User: The target is a DUF3791 domain-containing protein from Bacteroidales, possibly just one domain of it: MSLRISSDEELKTIFVSSCIETVANHLECSASDVYLRMQRVGFIEGYIWKYYDTLHTQSREYVLDDVLEALNNWEKVKITNNKDT

The starting binder is a nanobody: EVQLQASGGGLVQAGGSLRLSCAASGRTFGVNAMAWFRQAPGKEREFVTAIRLSDGSTSYTDSVKGRFTISRDNAKNTVYLEMNSLKPEDTAVYYCATALQVGLHGLRHPEHAKYWGQGTQVTVSS

Where do they meet?

Expert: On a mostly helical surface of the target. Numbering sequentially along each chain, binder F29 and N32 in CDR1 meet the target's stretch from N73 to T80, and R52 in CDR2 pairs with target E69. CDR3 supplies the rest, reaching target Y51, T54, Y62, D66, W74 and V77. Every structure here, and every gain, loss or tie, is computed rather than measured. Each candidate is compared with the template, the best design so far.

User: Binder Q101 rests against target W74 and V77. With Q101W, would the binder hold on more firmly?

Expert: No, less firmly, by prediction. The candidate has no reliable placement on the target, so its contacts are unknown. Tryptophan may simply be too bulky beside W74.

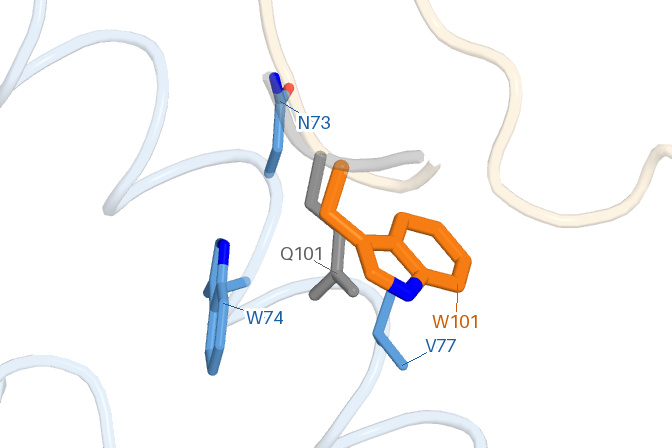
Q101W near target N73, W74 and V77, with the old side chain gray, the new one orange and target residues blue. Only one of the repeated predictions is pictured each time, with dashes for its possible hydrogen bonds; only those that persist from model to model count as bonds in the text.

User: Binder G106 only grazes target D66. Is G106N expected to keep, gain or lose binding?

Expert: Likely to lose it, and no clear binding pose emerges. A polar amide may be a poor match for the nearby target rings of Y47 and Y51.

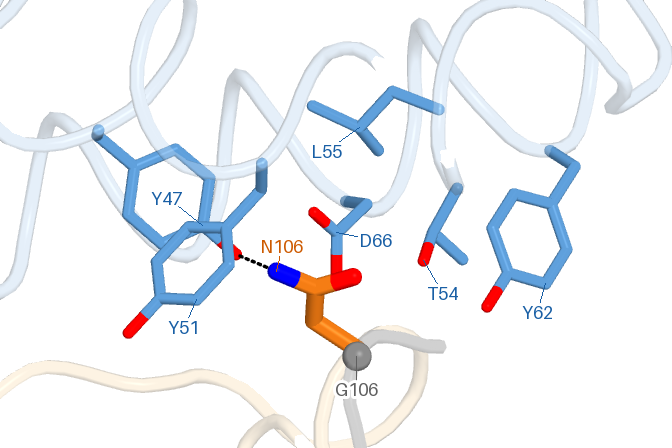
G106N with target Y47, Y51, L55 and D66.

User: Binder F29 lies against target K76, V77 and T80. G103 brushes target Y47, D66 and E69, and L104 brushes the same two acids. Should we expect F29D+G103E+L104V to improve the binder?

Expert: No, expect a decline, with the binder's position left uncertain. Glutamate near two target acids could be repelled, and aspartate gives up a nonpolar contact, but the three effects cannot be separated.

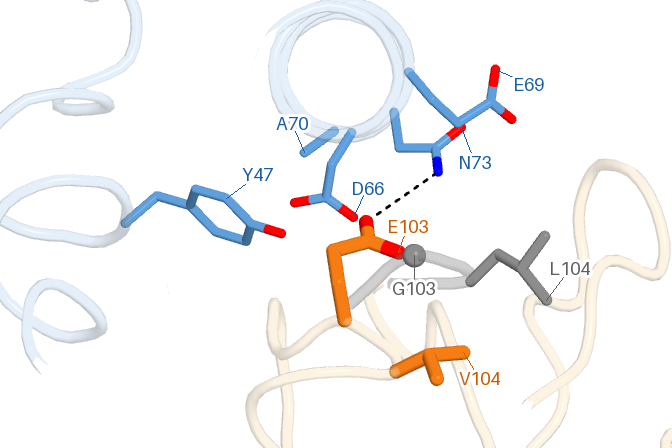
G103E and L104V near target Y47, D66 and E69.

User: Would binding be better or worse after G103R alone, putting a positive charge where glycine skims target D66 and E69?

Expert: Worse, the prediction says, and it offers no dependable pose. Arginine complements those acids in charge, but there may be no room for it.

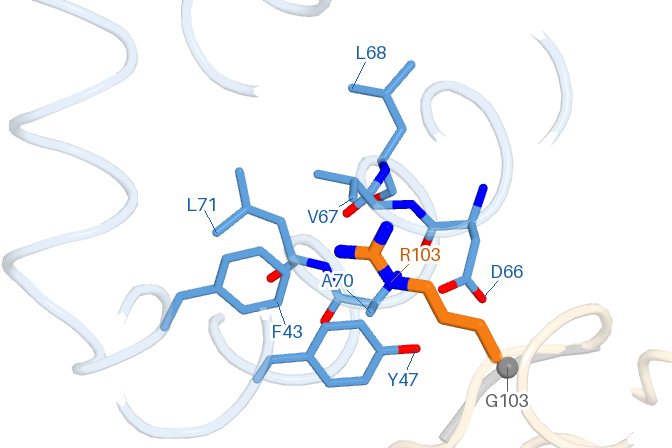
G103R overlaid on the template's pose, with target F43, Y47, D66 and A70.

User: Would G103N, a smaller, neutral side chain at that same lightly touching position, give a firmer hold?

Expert: No, a weaker one is predicted, again without a settled pose. This suggests that the position needs glycine's tiny size or its backbone freedom.

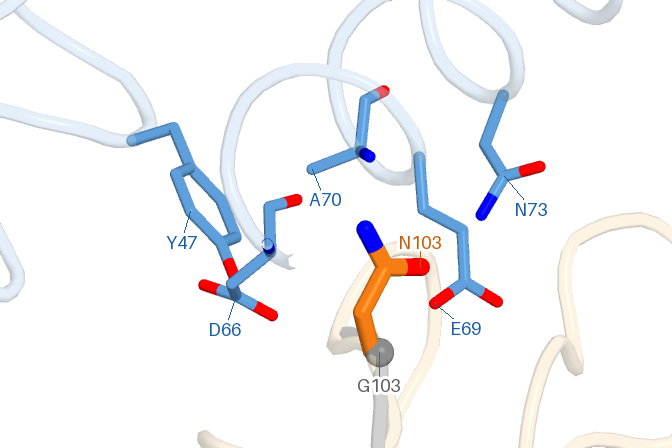
G103N beside target Y47, D66, E69 and A70.

User: Binder H105 sits against target Y62 and D66, while L104 and G106 make only glancing contact at the acids. Does L104I+H105N+G106N keep, gain or lose binding?

Expert: It is likely to lose binding, and cannot be placed with confidence. G106N is already unfavorable alone, so this says little about the other two edits.

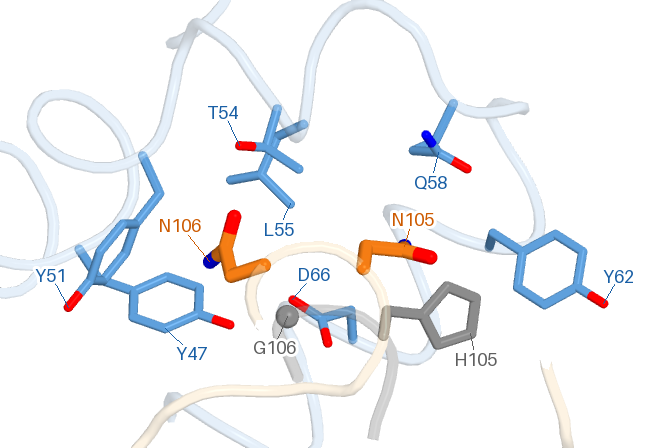
H105N and G106N with target Y51, Y62 and D66.

User: Binder N32 hydrogen-bonds to target N73, F29 covers V77 and its neighbors, and G103 lies near Y47. Should F29L+N32F+G103N bring an improvement?

Expert: No, a decline is expected, with no trustworthy pose. Phenylalanine cannot make N32's side-chain hydrogen bond, but G103N could account for the loss by itself.

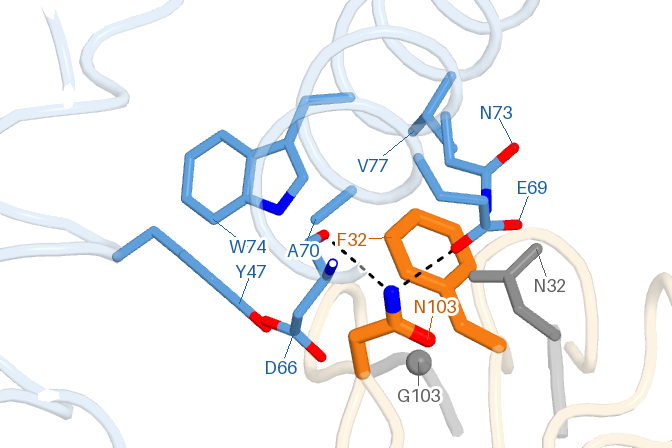
G103N and N32F near target Y47, E69 and N73.

User: Is binding better or worse after N32H+Q101V+G103K? Those binder positions now meet target N73, the W74 and V77 pair, and, faintly, Y47 and the acids.

Expert: Worse, apparently, and the modelled placement is unreliable. Lysine may crowd position 103 as arginine seems to, though either companion edit could contribute.

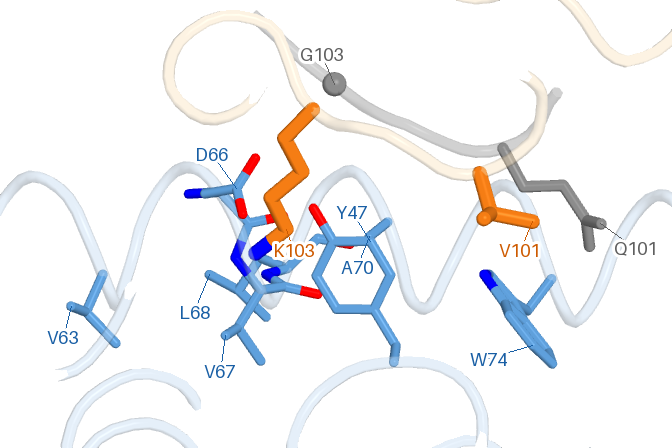
Q101V and G103K overlaid on the template's pose, with target Y47, D66 and W74.

User: Binder F29 and Q101 share target V77, and L104 just reaches D66 and E69. Would F29V+Q101S+L104F grip more firmly?

Expert: No, the predicted grip is looser, with no well-defined pose. Shortening both residues around V77 may remove useful packing, but none of the edits is isolated.

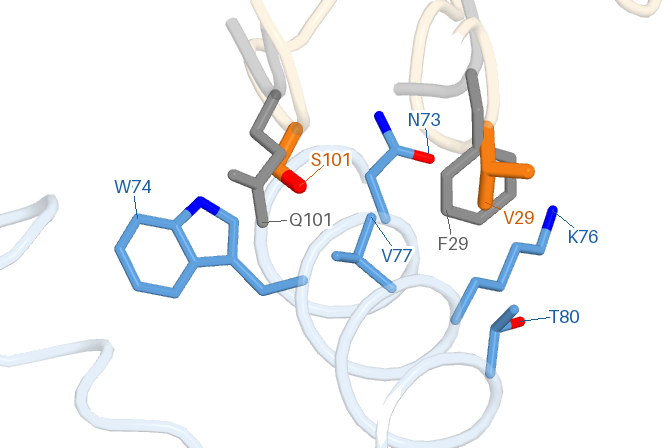
Q101S and F29V with target W74, K76, V77 and T80.

User: Binder R52 forms a salt bridge with target E69, while L104 and G106 hardly engage the target. What is expected of R52K+L104E+G106L?

Expert: It is likely to gain binding, and becomes the template. L106 nestles against target Y47, Y51, T54 and L55. K52 keeps the salt bridge, and E104 only skims E69. Binder Q101 gains a backbone hydrogen bond with target W74, while N32 loses its bond to N73. Leucine filling a largely nonpolar patch is the most plausible cause, though the three edits come together.

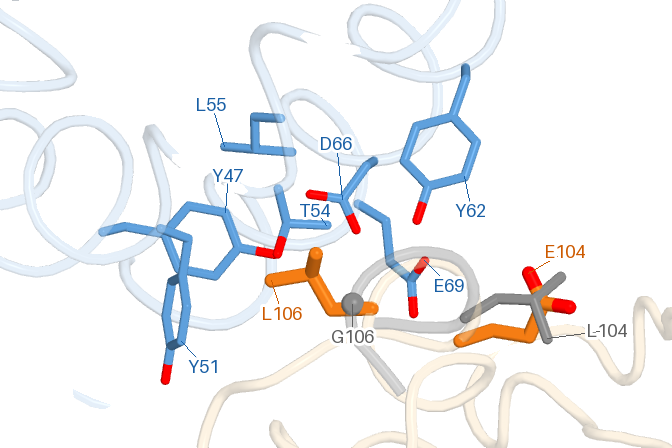
G106L and L104E with target Y47, Y51, T54, L55 and E69.

User: In this template, binder F29 touches target V77 and T80. If we introduce F29L, should we expect improvement?

Expert: Yes, improvement is expected, and the edit is carried forward. L29 touches the same two residues, so the contacts alone do not explain the gain. A smaller, flexible nonpolar side chain may fit this helix surface more comfortably.

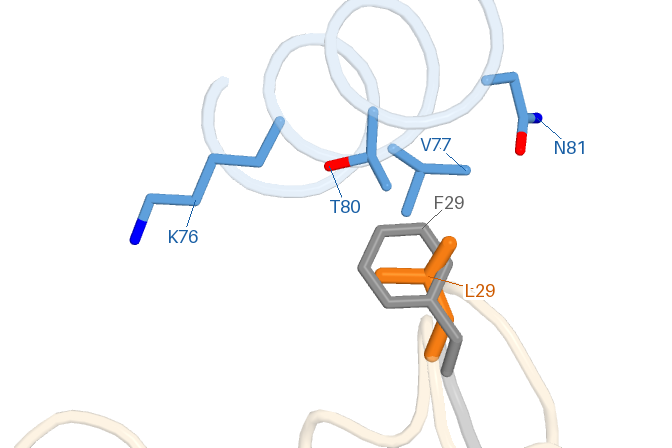
F29L beside target K76, V77, T80 and N81.

User: Binder N32 leans on target N73, E104 grazes E69, and L106 fills the patch around Y47 and Y51. Better or worse after N32Q+E104V+L106A?

Expert: Much worse in the prediction, which no longer finds a convincing pose. Alanine probably leaves most of leucine's patch empty, although the other edits may share the blame.

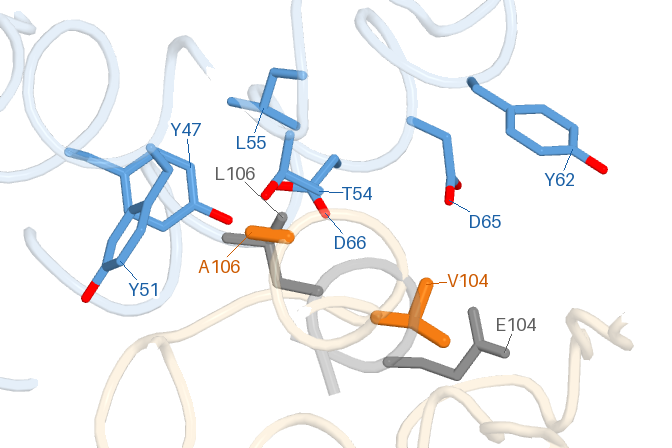
L106A and E104V with target Y47, Y51, L55 and D66.

User: Binder V102 lies against target Y51. Would V102L hold the target more firmly?

Expert: Yes, more firmly, as modelled, so this is the new template. L102 still meets Y51, and the additions appear nearby. Binder G103 makes a backbone hydrogen bond with target Y47, while H105 makes one with D66 and also contacts D65. The longer side chain may seat CDR3 so that its backbone lines up with these partners.

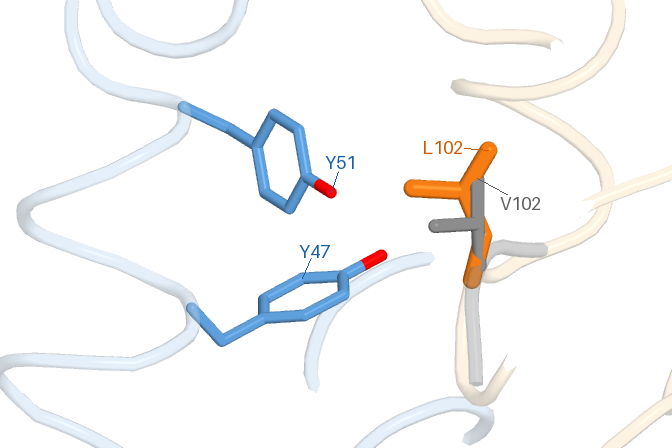
V102L with target Y47 and Y51.

User: Binder L29 covers target V77 and T80, and L102 meets Y51. H105 contacts Y62, D65 and D66, with backbone hydrogen bonds to Y62 and D66. Does L29A+L102R+H105T keep, gain or lose binding?

Expert: It is likely to lose a great deal, and its placement becomes uncertain. Two contacting side chains shrink and a nonpolar one becomes charged, and any of these could be responsible.

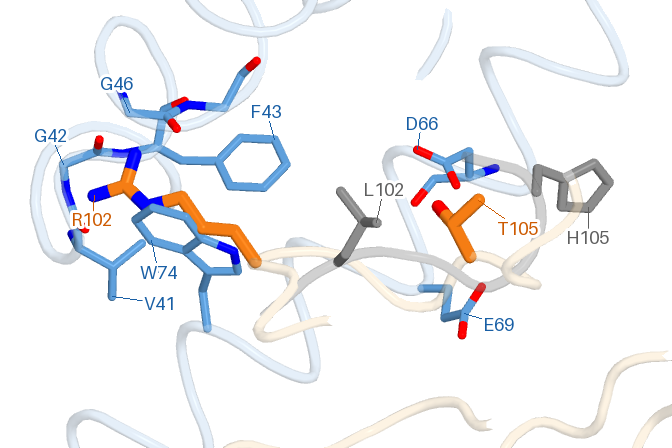
H105T and L102R overlaid on the template's pose, with target Y47, D66 and E69.

User: Take the same three binder positions, facing target V77, Y51 and Y62 respectively. Should L29F+L102W+H105W improve things?

Expert: No, expect a steep decline, with no credible pose. L29F reverses a favorable edit, and two tryptophans may overfill the space around CDR3. Their separate costs are unknown.

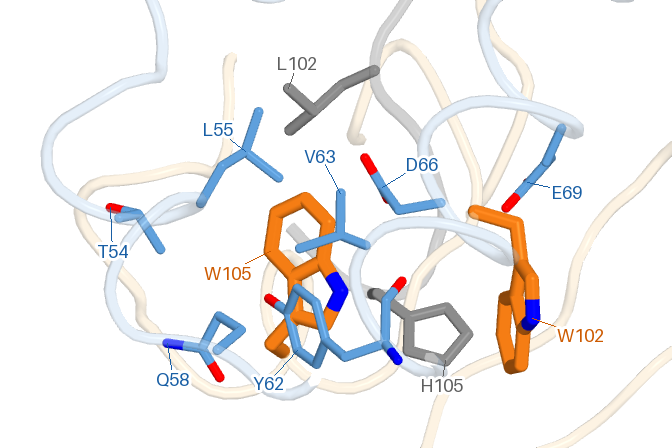
H105W and L102W overlaid on the template's pose, with target L55, Y62 and D66.

User: Binder G103 now has its backbone hydrogen bond with target Y47. Would binding be better or worse after G103Y?

Expert: Far worse, by prediction, and the binder finds no stable placement. Arginine, asparagine and tyrosine each lose as single edits here despite their different chemistry, which points to tight space or a backbone shape that needs glycine.

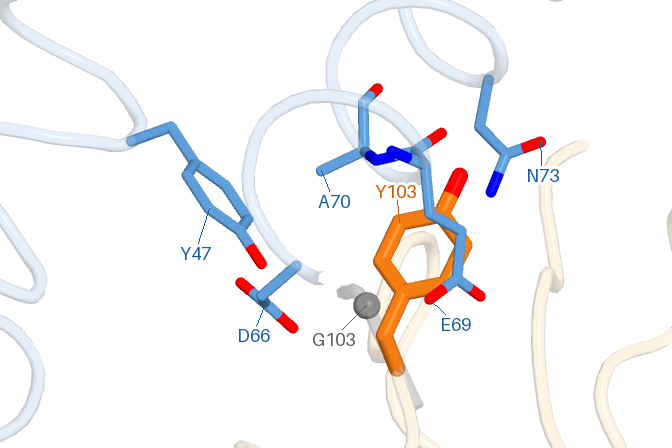
G103Y overlaid on the template's pose, with target Y47, D66, E69 and N73.

User: Binder G30 makes only slight contact with target V77. Would G30V give a firmer hold?

Expert: No, the predicted hold is far weaker. V30 does pack against V77, but binder L29 loses both V77 and T80, and G103 loses its bond with Y47. Valine seems to displace its neighbor and disturb the wider fit, so the new contact costs more than it brings.

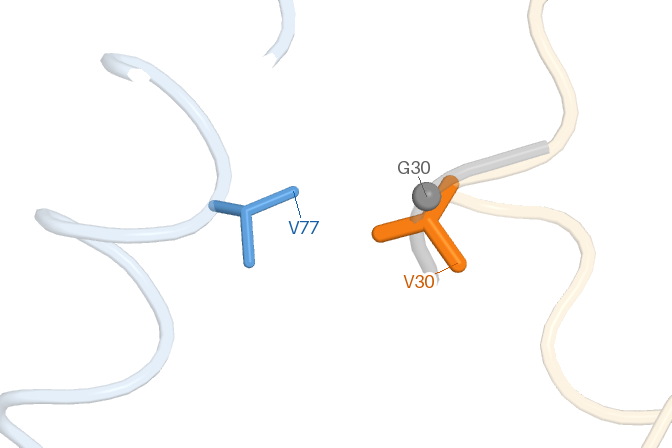
G30V next to target V77.

User: Binder L106 contacts target Y47, Y51, T54, L55 and D66, and has a backbone hydrogen bond with D66. Is L106V expected to keep, gain or lose binding?

Expert: Likely to lose it, by a wide margin. V106 retains only Y51 and L55. Binder H105 parts from target D65, H109 loses a hydrogen bond with Y62, and H112 no longer packs against T54. A new salt bridge from K52 to target D65 does not compensate. Valine is nonpolar too, so leucine's reach and shape probably matter.

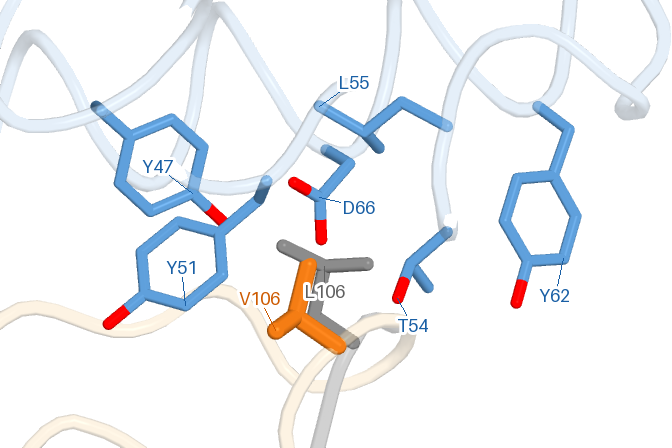
L106V with target Y47, Y51, T54, L55 and D66.

User: Binder L102 rests on target Y51. If we introduce L102A, should the binder improve?

Expert: No, expect a large decline. A102 leaves Y51 and only brushes Y47 and N73. Binder H105 loses its backbone bond with target D66, and L106 loses L55. Leucine ranks above both valine and alanine here, suggesting that its length braces the loop against the target.

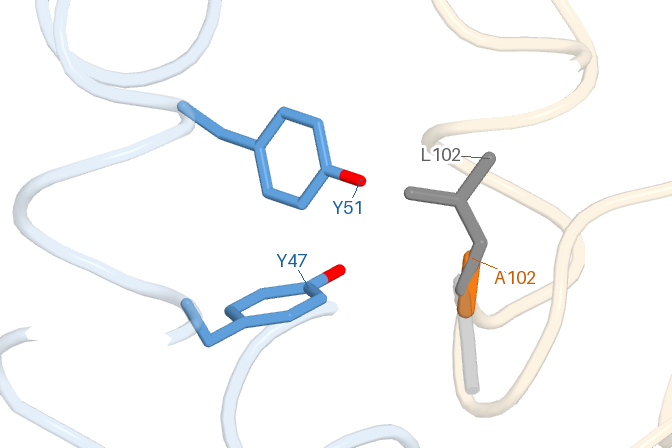
L102A with target Y47 and Y51.

User: Which design comes out best overall?

Expert: The template carrying F29L+R52K+V102L+L104E+G106L, with a confidently modelled interface and predicted binding far better than the start's: EVQLQASGGGLVQAGGSLRLSCAASGRTLGVNAMAWFRQAPGKEREFVTAIKLSDGSTSYTDSVKGRFTISRDNAKNTVYLEMNSLKPEDTAVYYCATALQLGEHLLRHPEHAKYWGQGTQVTVSS

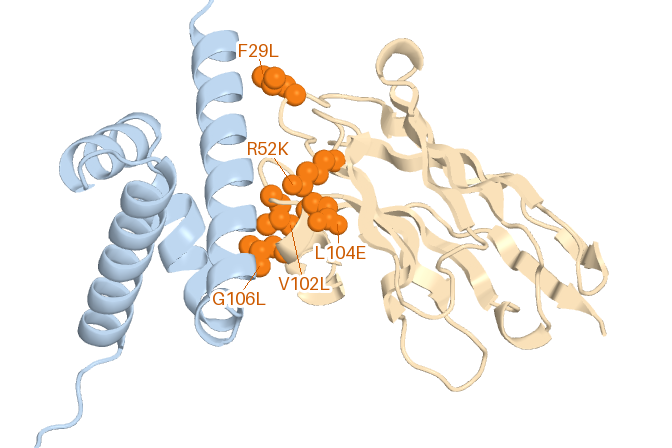
The whole final complex, with the target pale blue, the binder pale orange and side chains that differ from the start as orange spheres.

User: What does this target want from a binder?

Expert: The predictions favor nonpolar side chains of the right length on the target patch formed by Y47, Y51, T54 and L55. That means leucine at binder 106, spanning the patch, and at 102, against Y51. Leucine at 29 suits target V77 and T80. Glycine is favored at 103, whose backbone bonds with Y47, and at 30, where it appears to leave room for L29.

Around this core, the best design keeps a positive charge at 52 for target E69, N32 against N73, and Q101 against W74 and V77. Binder histidines 105, 109 and 112 add packing and hydrogen bonds across target Y51, T54, Y62, D65 and D66. These roles rest mainly on modelled contacts, and the individual value of K52 and E104 is unresolved.

The predictions argue against adding a side chain at 103, valine at 30, tryptophan at 101, asparagine at 106, and shortening the leucine at 102 or 106.